Mutating a minibinder against a cyanobacterial helix-turn-helix protein

The target is a helix-turn-helix domain-containing protein from Chroococcales, possibly one domain of it: MPKSLTTSEPNILRPEDFDPPLKRKEPSLPGYWTLKEIATELNISFRRVGYDITGYPQKNIEPSLKAFKVGPIFLVSDENALEYIKRYRERKKS

The starting binder is: SEVEELLKIIIKGVKVAIEDPSKAERFVDVLTDLFEEFRNSKYKEIFREVIALAIKVIESSDQGGAGELLKQLERLLRKVEEDQ

Predicted structure:
């Protein structure tokens, strides 16, 4: 019987592979999602996504989402955005 | 720098929107959202310059399908300039 569950996978997450699929097939800026775009996929405020970037110690939120910062804005790479959406949806399914 | 990287991302987005005009509205909507985040910061002037450069890139293009993108970007630039 073949055994391959320990084989790592360089799987590239794609919006259509989600269950349910994401509303967007791609971000509006090539390769980068805005906080608003991510928040829309999760039906949460973009501020909540921002707390996962910066942390919010008073609410016991540790930083967990890497982002590219330009002044007051954050852009989240395709890879990091899709992994974050996957993690967030998995936590909400209980 | 992060400003130079943002410029590269936006120019790439302009090129995509020129090739596929159905994406132009969403691209400009995202730029408008970014402007709202920049408007009360010292980065607003840099954002204006980036938009103005994007318009120049489109104007130097021979792509006939870029007219709607150009109109939308010019509208955004006027909004940025009126906000000072």
């Amino acid at each position: 019987m073949p055994k391959s569950l320990t084989t790592s996978e360089p799987n590239i997450l794609r919006p259509e592979d989600f269950d349910p699929p994401l509303k967007r097939k791609e971000p509006s800026l090539p390769g980068y999602w805005t906080l608003k775009e991510i928040a829309t996929e999760l039906n949460i405020s973009f501020r909540r996504v921002g707390y996962d970037i910066t942390g919010y110690p008073q609410k016991n939120i540790e930083p967990s989402l890497k982002a590219f910062k330009v002044g007051p804005i954050f852009l989240v790479s395709d890879e990091n955005a899709l992994e974050y959406i996957k993690r967030y949806r998995e936590r909400k399914k209980s | 720098s992060e400003v130079e990287e943002l410029l590269k991302i936006i120019i790439k987005g302009v090129k995509v929107a020129i090739e596929d005009p159905s994406k132009a509205e969403r691209f400009v909507d995202v730029l408008t959202d970014l402007f709202e985040e920049f408007r009360n910061s010292k980065y607003k002037e840099i954002f204006r310059e980036v938009i103005a450069l994007a318009i120049k890139v489109i104007e130097s293009s021979d792509q006939g399908g870029a007219g709607e993108l150009l109109k939308q970007l010019e509208r955004l630039l006027r909004k940025v300039e009126e906000d000072q």

All structures and outcomes here are computed rather than measured, with changes in binding reflecting how a structure prediction model scores each variant's interface.

The first step makes two mutations in the starting binder, our initial reference: Ile9Val and Arg26Lys. Ile9, on helix 1, packs against the target's Leu29, Tyr32 and Phe68, while Arg26, on helix 2, sits near the like-charged target Arg24. The pair is predicted to impair binding severely and is dropped. The model cannot place this variant confidently, so we have no new contacts to read and cannot yet divide the blame.

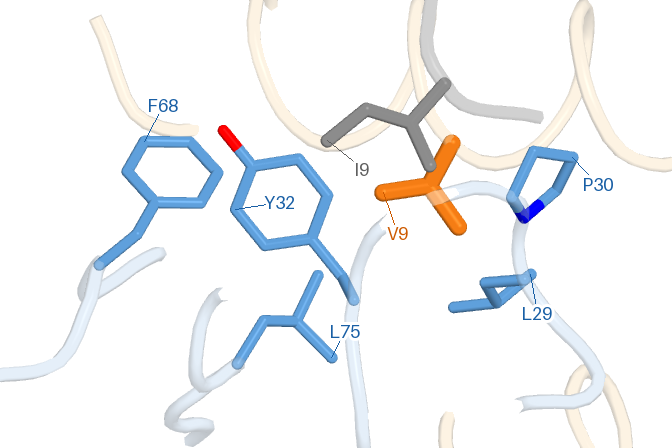
Ile9Val laid onto the reference pose near target Leu29, Tyr32 and Phe68, with the old side chain gray, the new one orange and target residues blue. Each close-up shows one of several predicted models, with close polar atoms joined by dashes; the text follows the consensus of the predictions, so the two can differ.

Next comes Phe38His, on helix 2, where the phenylalanine lies against the target's Val70, Pro72 and Ile73. The variant is far inferior by the score, and Phe38 stays. No reliable pose emerges, but a smaller, more polar ring is probably a poor partner for three nonpolar side chains.

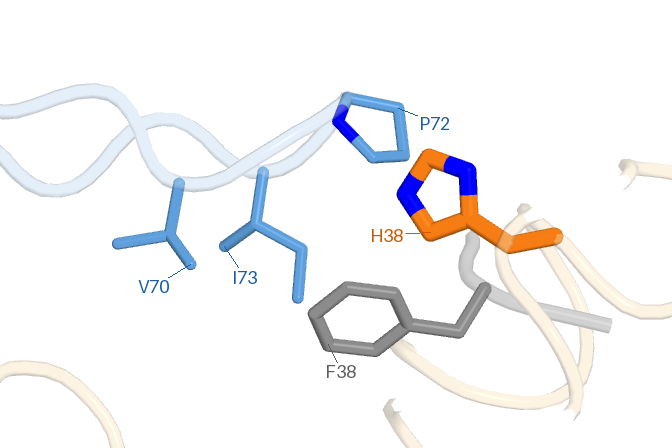
Phe38His beside target Val70, Pro72 and Ile73.

Ile9Val now returns alone, shortening the side chain that reaches the target's Leu29, Tyr32 and Phe68. It is predicted to impair binding and is not kept. Valine holds on to Leu29 and Tyr32 but loses Phe68, and added packing between binder Asp33 and target Lys36 does not compensate. Isoleucine's extra carbon seems necessary to span the patch. The penalty is milder than in the first step, suggesting that Arg26Lys adds a cost there.

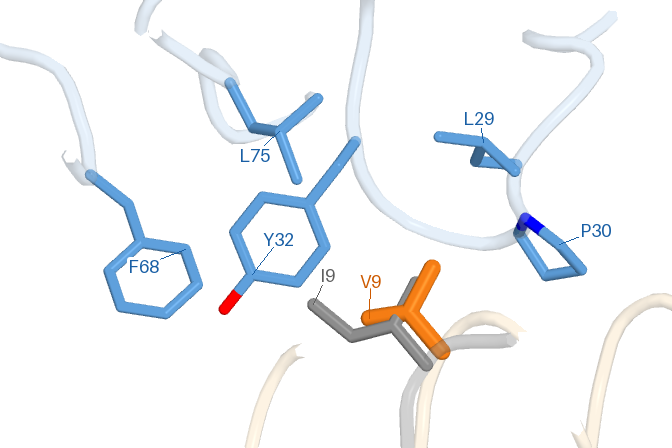
Ile9Val among target Leu29, Pro30, Tyr32, Phe68 and Leu75.

Lys23Trp replaces a helix 2 lysine that forms a salt bridge with the target's Glu26. By the score it is greatly inferior, so the reference stands. The binder's position becomes uncertain. Tryptophan cannot supply the charge pairing, and its bulk may also be awkward against this target loop.

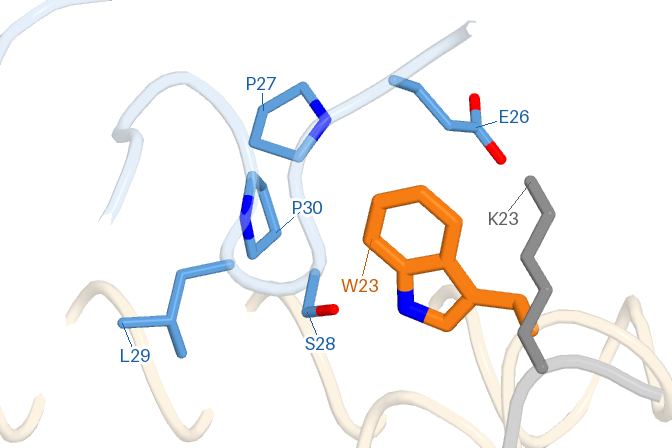
Lys23Trp by the target loop from Glu26 to Pro30.

The following step combines Glu2Trp with Phe38Val. Glu2, at the start of helix 1, rests on the target's Phe68 and Val70, and Phe38 covers target Val70, Pro72 and Ile73. This combination is inferior by the score and is set aside. Its pose is too uncertain to interpret. Valine may be too short to replace the ring, but the tryptophan could equally be responsible.

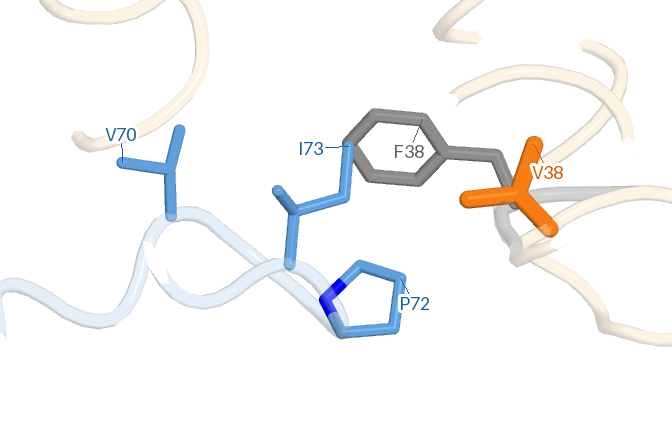
Phe38Val next to target Val70, Pro72 and Ile73.

Glu5Lys and Tyr43Asp are then made together. Glu5, on helix 1, touches the target's Phe68, and Tyr43, in a binder loop, leans on target Gly71 and Pro72. The pair is predicted to improve binding and becomes the reference. Lys5 keeps Phe68 and now both packs against and hydrogen-bonds to target Tyr32, while Asp43 has no persistent contact in this model. Lysine's long aliphatic stem and polar tip plausibly suit these aromatic residues, though neither mutation is tested alone.

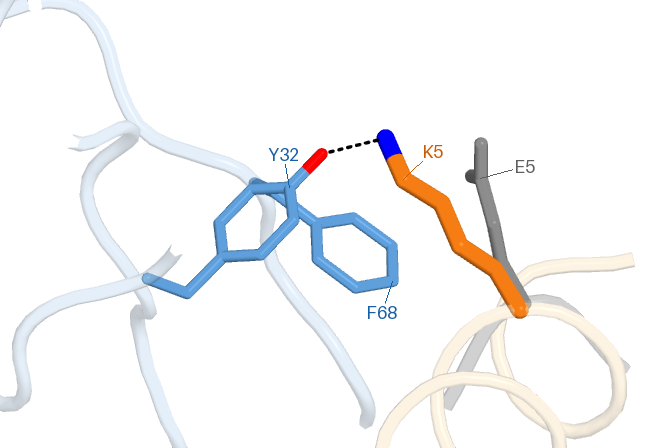
Glu5Lys with target Tyr32 and Phe68.

Leu7Ile alters a helix 1 residue with no regular contact with the target. The variant is superior by the score and is carried forward. Isoleucine also stays clear of the target, so the contacts do not explain the gain; an adjustment in the binder's own packing is one possibility.

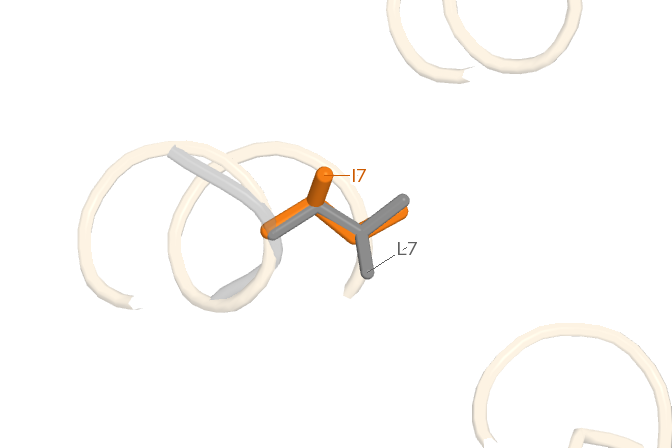
Leu7Ile, with no target residue near enough to be drawn.

On helix 2, Glu37Tyr changes a side chain that lies against the target's Ile73. Predicted binding is heavily impaired, and the glutamate remains. The model finds no convincing placement. Perhaps a rigid ring cannot fit where the flexible glutamate stem does, even beside a hydrophobic partner.

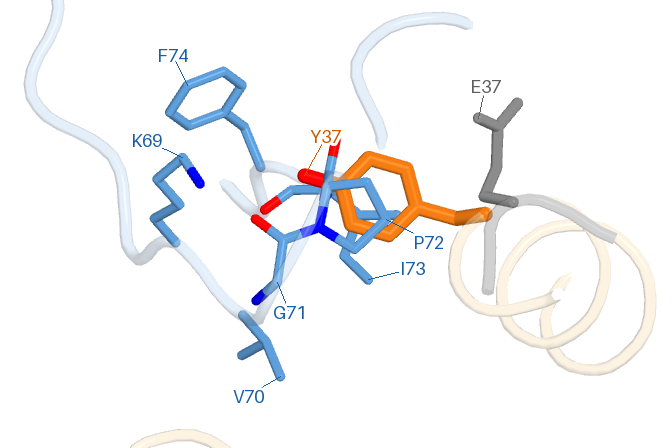
Glu37Tyr laid onto the reference pose along target Lys69 to Phe74.

Leu6Phe enlarges a helix 1 residue whose only partner is the target's Val70. It is predicted to improve binding, and the reference now includes it. Phe6 reaches target Ile73 and Leu75 as well as Val70. Binder Ile9 regains target Phe68, Ile10 meets target Leu29, and Ser41 meets target Pro72, while binder Glu2 and Phe38 let go of Val70. The ring probably fills hydrophobic space that leucine leaves open, slightly reseating the interface.

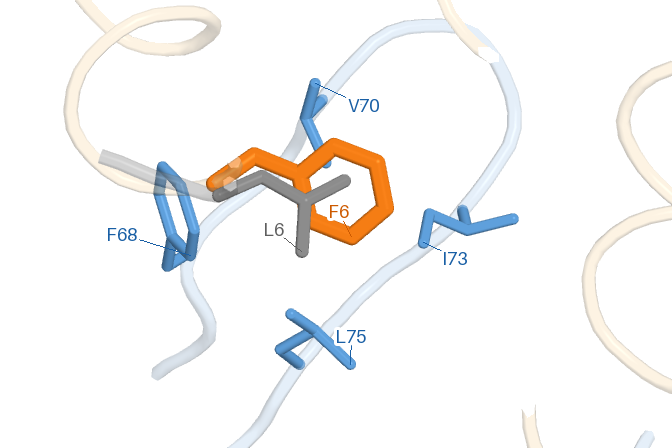
Leu6Phe against target Phe68, Val70, Ile73 and Leu75.

The next step pairs Lys12Glu with Phe38Tyr. Lys12, on helix 1, touches the target's Pro30, and Phe38 now sits on target Pro72 and Ile73. The result is far inferior by the score, and neither mutation is retained. Both new residues preserve those contacts, and Tyr38 even hydrogen-bonds to the backbone of target Val70, but binder Ile10 loses target Leu29. Either the charge reversal or the hydroxyl could be unsettling the fit. An extra hydrogen bond clearly does not guarantee a better prediction.

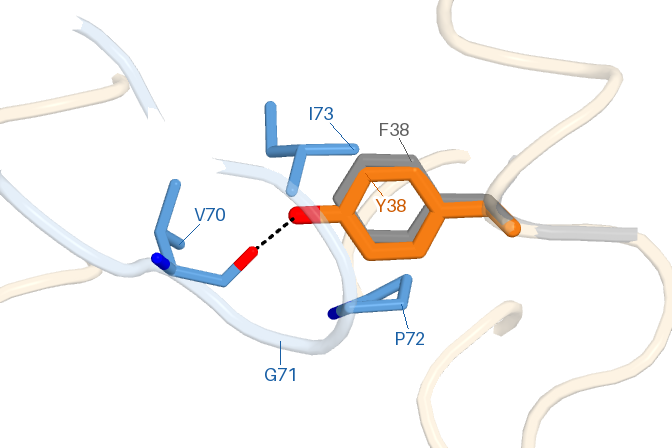
Phe38Tyr beside target Val70, Gly71, Pro72 and Ile73.

Glu25Asp shortens a helix 2 residue that makes no lasting contact with the target. The score is essentially unchanged, and the reference keeps Glu25. Aspartate has the same charge and is likewise out of contact, which probably explains the indifference.

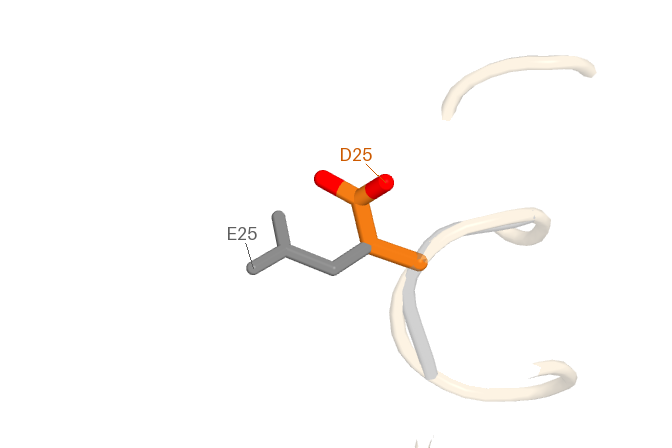
Glu25Asp, with no target residue within drawing range.

Asp43Leu revisits the binder loop, where the aspartate has by now settled against the target's Gly71. It is predicted to impair binding sharply and is discarded. Leucine only grazes Gly71. Binder Phe47 picks up target Val70, but Ile9 and Ile10 both lose target Leu29. The loop change may shift the whole binder, trading away packing on helix 1.

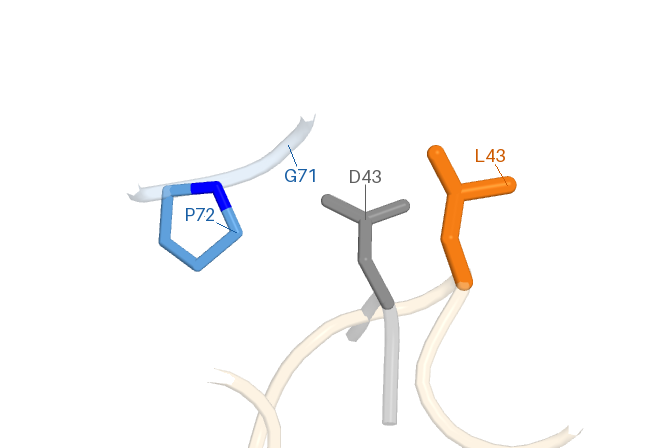
Asp43Leu near target Gly71 and Pro72.

Lys12Ala trims the binder side chain that touches the target's Pro30. This is neutral by the score, so Lys12 stays. Alanine still reaches Pro30, suggesting that the contact needs only the base of the side chain. Losing the positive charge appears harmless, although that does not clear the negative charge of Lys12Glu.

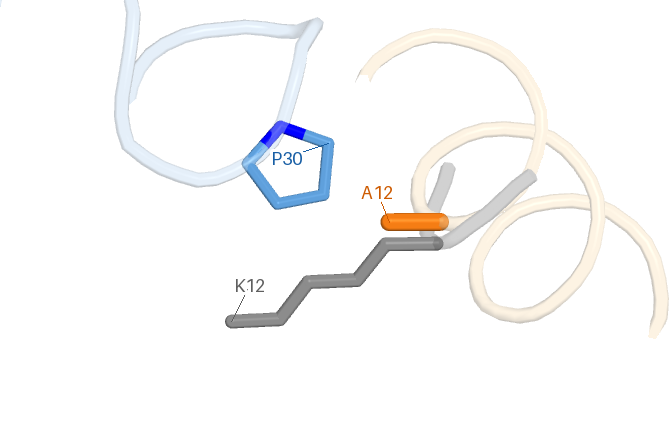
Lys12Ala facing target Pro30.

Asp43Lys reverses the charge of the binder residue next to the target's Gly71. The variant is much inferior by the score, and Asp43 is retained. There is no trustworthy pose to inspect. With leucine also faring badly, charge reversal cannot be the whole story at this position. Aspartate may support the loop's shape, though the starting design docks with tyrosine here.

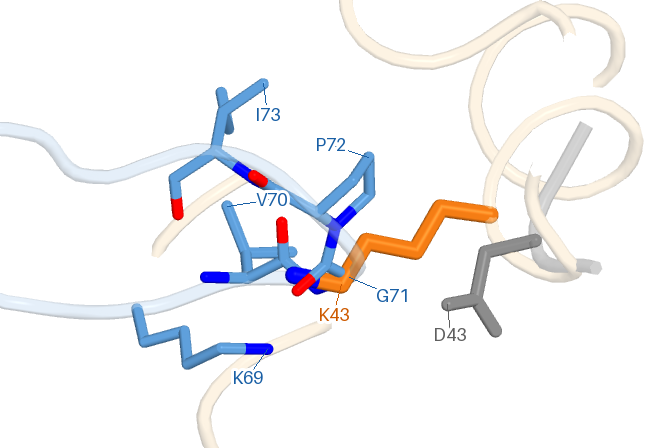
Asp43Lys laid onto the reference pose near target Lys69 to Ile73.

Lys23Arg is combined with Leu70Ala. Lys23 makes the salt bridge to the target's Glu26, whereas binder Leu70, on helix 4, has no consistent target contact. Predicted binding is about the same, and the reference is unchanged. Arg23 preserves the bridge, packs against Glu26 and hydrogen-bonds to the backbone of target Pro27, while binder Val16 gains target Pro30. Keeping the positive charge may be what matters, although a benefit from arginine could be masked by a cost from alanine.

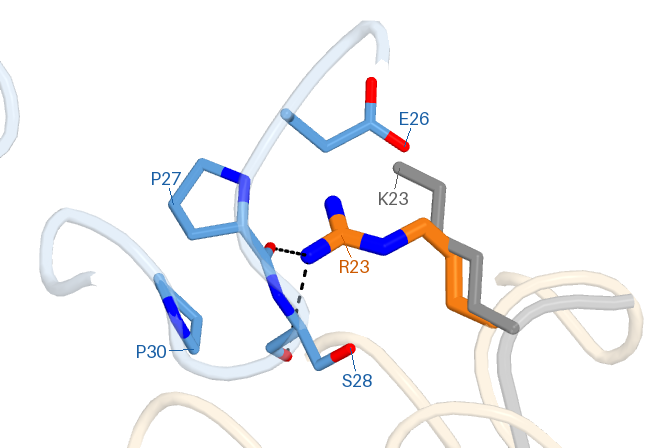
Lys23Arg with target Glu26, Pro27, Ser28 and Pro30.

Ile10Trp changes the helix 1 residue that packs on the target's Leu29. It is predicted to impair binding greatly and is not adopted. The model gives no dependable arrangement. The indole is probably too large for a spot where several binder side chains already gather around Leu29.

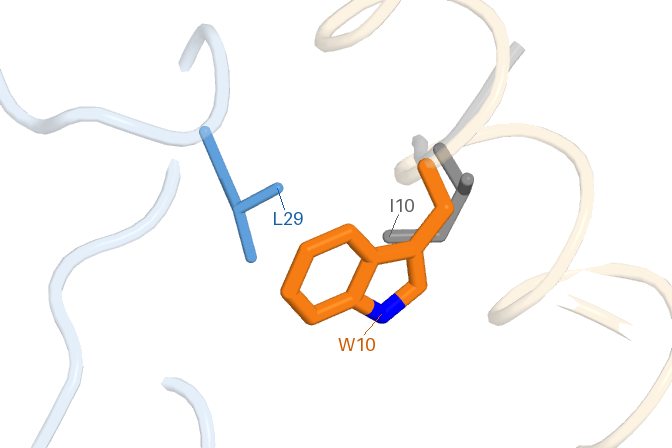
Ile10Trp beside target Leu29.

The best design overall carries Glu5Lys, Leu6Phe, Leu7Ile and Tyr43Asp. It is far superior to the start by the score, and its modelled interface is confident.

Its sequence is: SEVEKFIKIIIKGVKVAIEDPSKAERFVDVLTDLFEEFRNSKDKEIFREVIALAIKVIESSDQGGAGELLKQLERLLRKVEEDQ

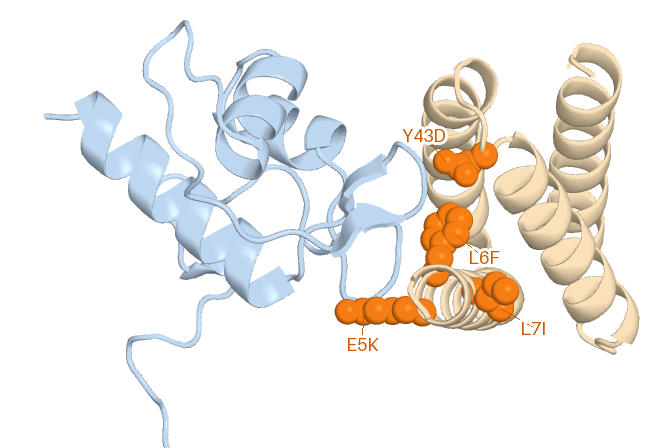
The final complex, with the target pale blue, the binder pale orange and the side chains that differ from the start as orange spheres.

For this target, the predictions favor closely fitted nonpolar packing on two patches. Over the target's Val70, Pro72, Ile73 and Leu75, they prefer phenylalanine at binder positions 6 and 38, with Leu34 and Glu37 also lying on target Ile73. Over the target's Leu29, Tyr32 and Phe68, they prefer isoleucine at binder position 9, with Ile10, Phe27 and Val30 sharing Leu29.

Around these patches, the predictions favor a positive side chain at binder position 23 for target Glu26, and the combination of binder Lys5, which bonds to target Tyr32, with Asp43 by target Gly71. Binder Asp33 also pairs with target Lys36, though it is never varied. Ile7 helps without a visible contact, while positions 12 and 25 tolerate alanine and aspartate respectively. The changes to avoid in the binder, on these predictions, are valine at 9, histidine at 38, large aromatics at 10, 23 and 37, and leucine or lysine at 43.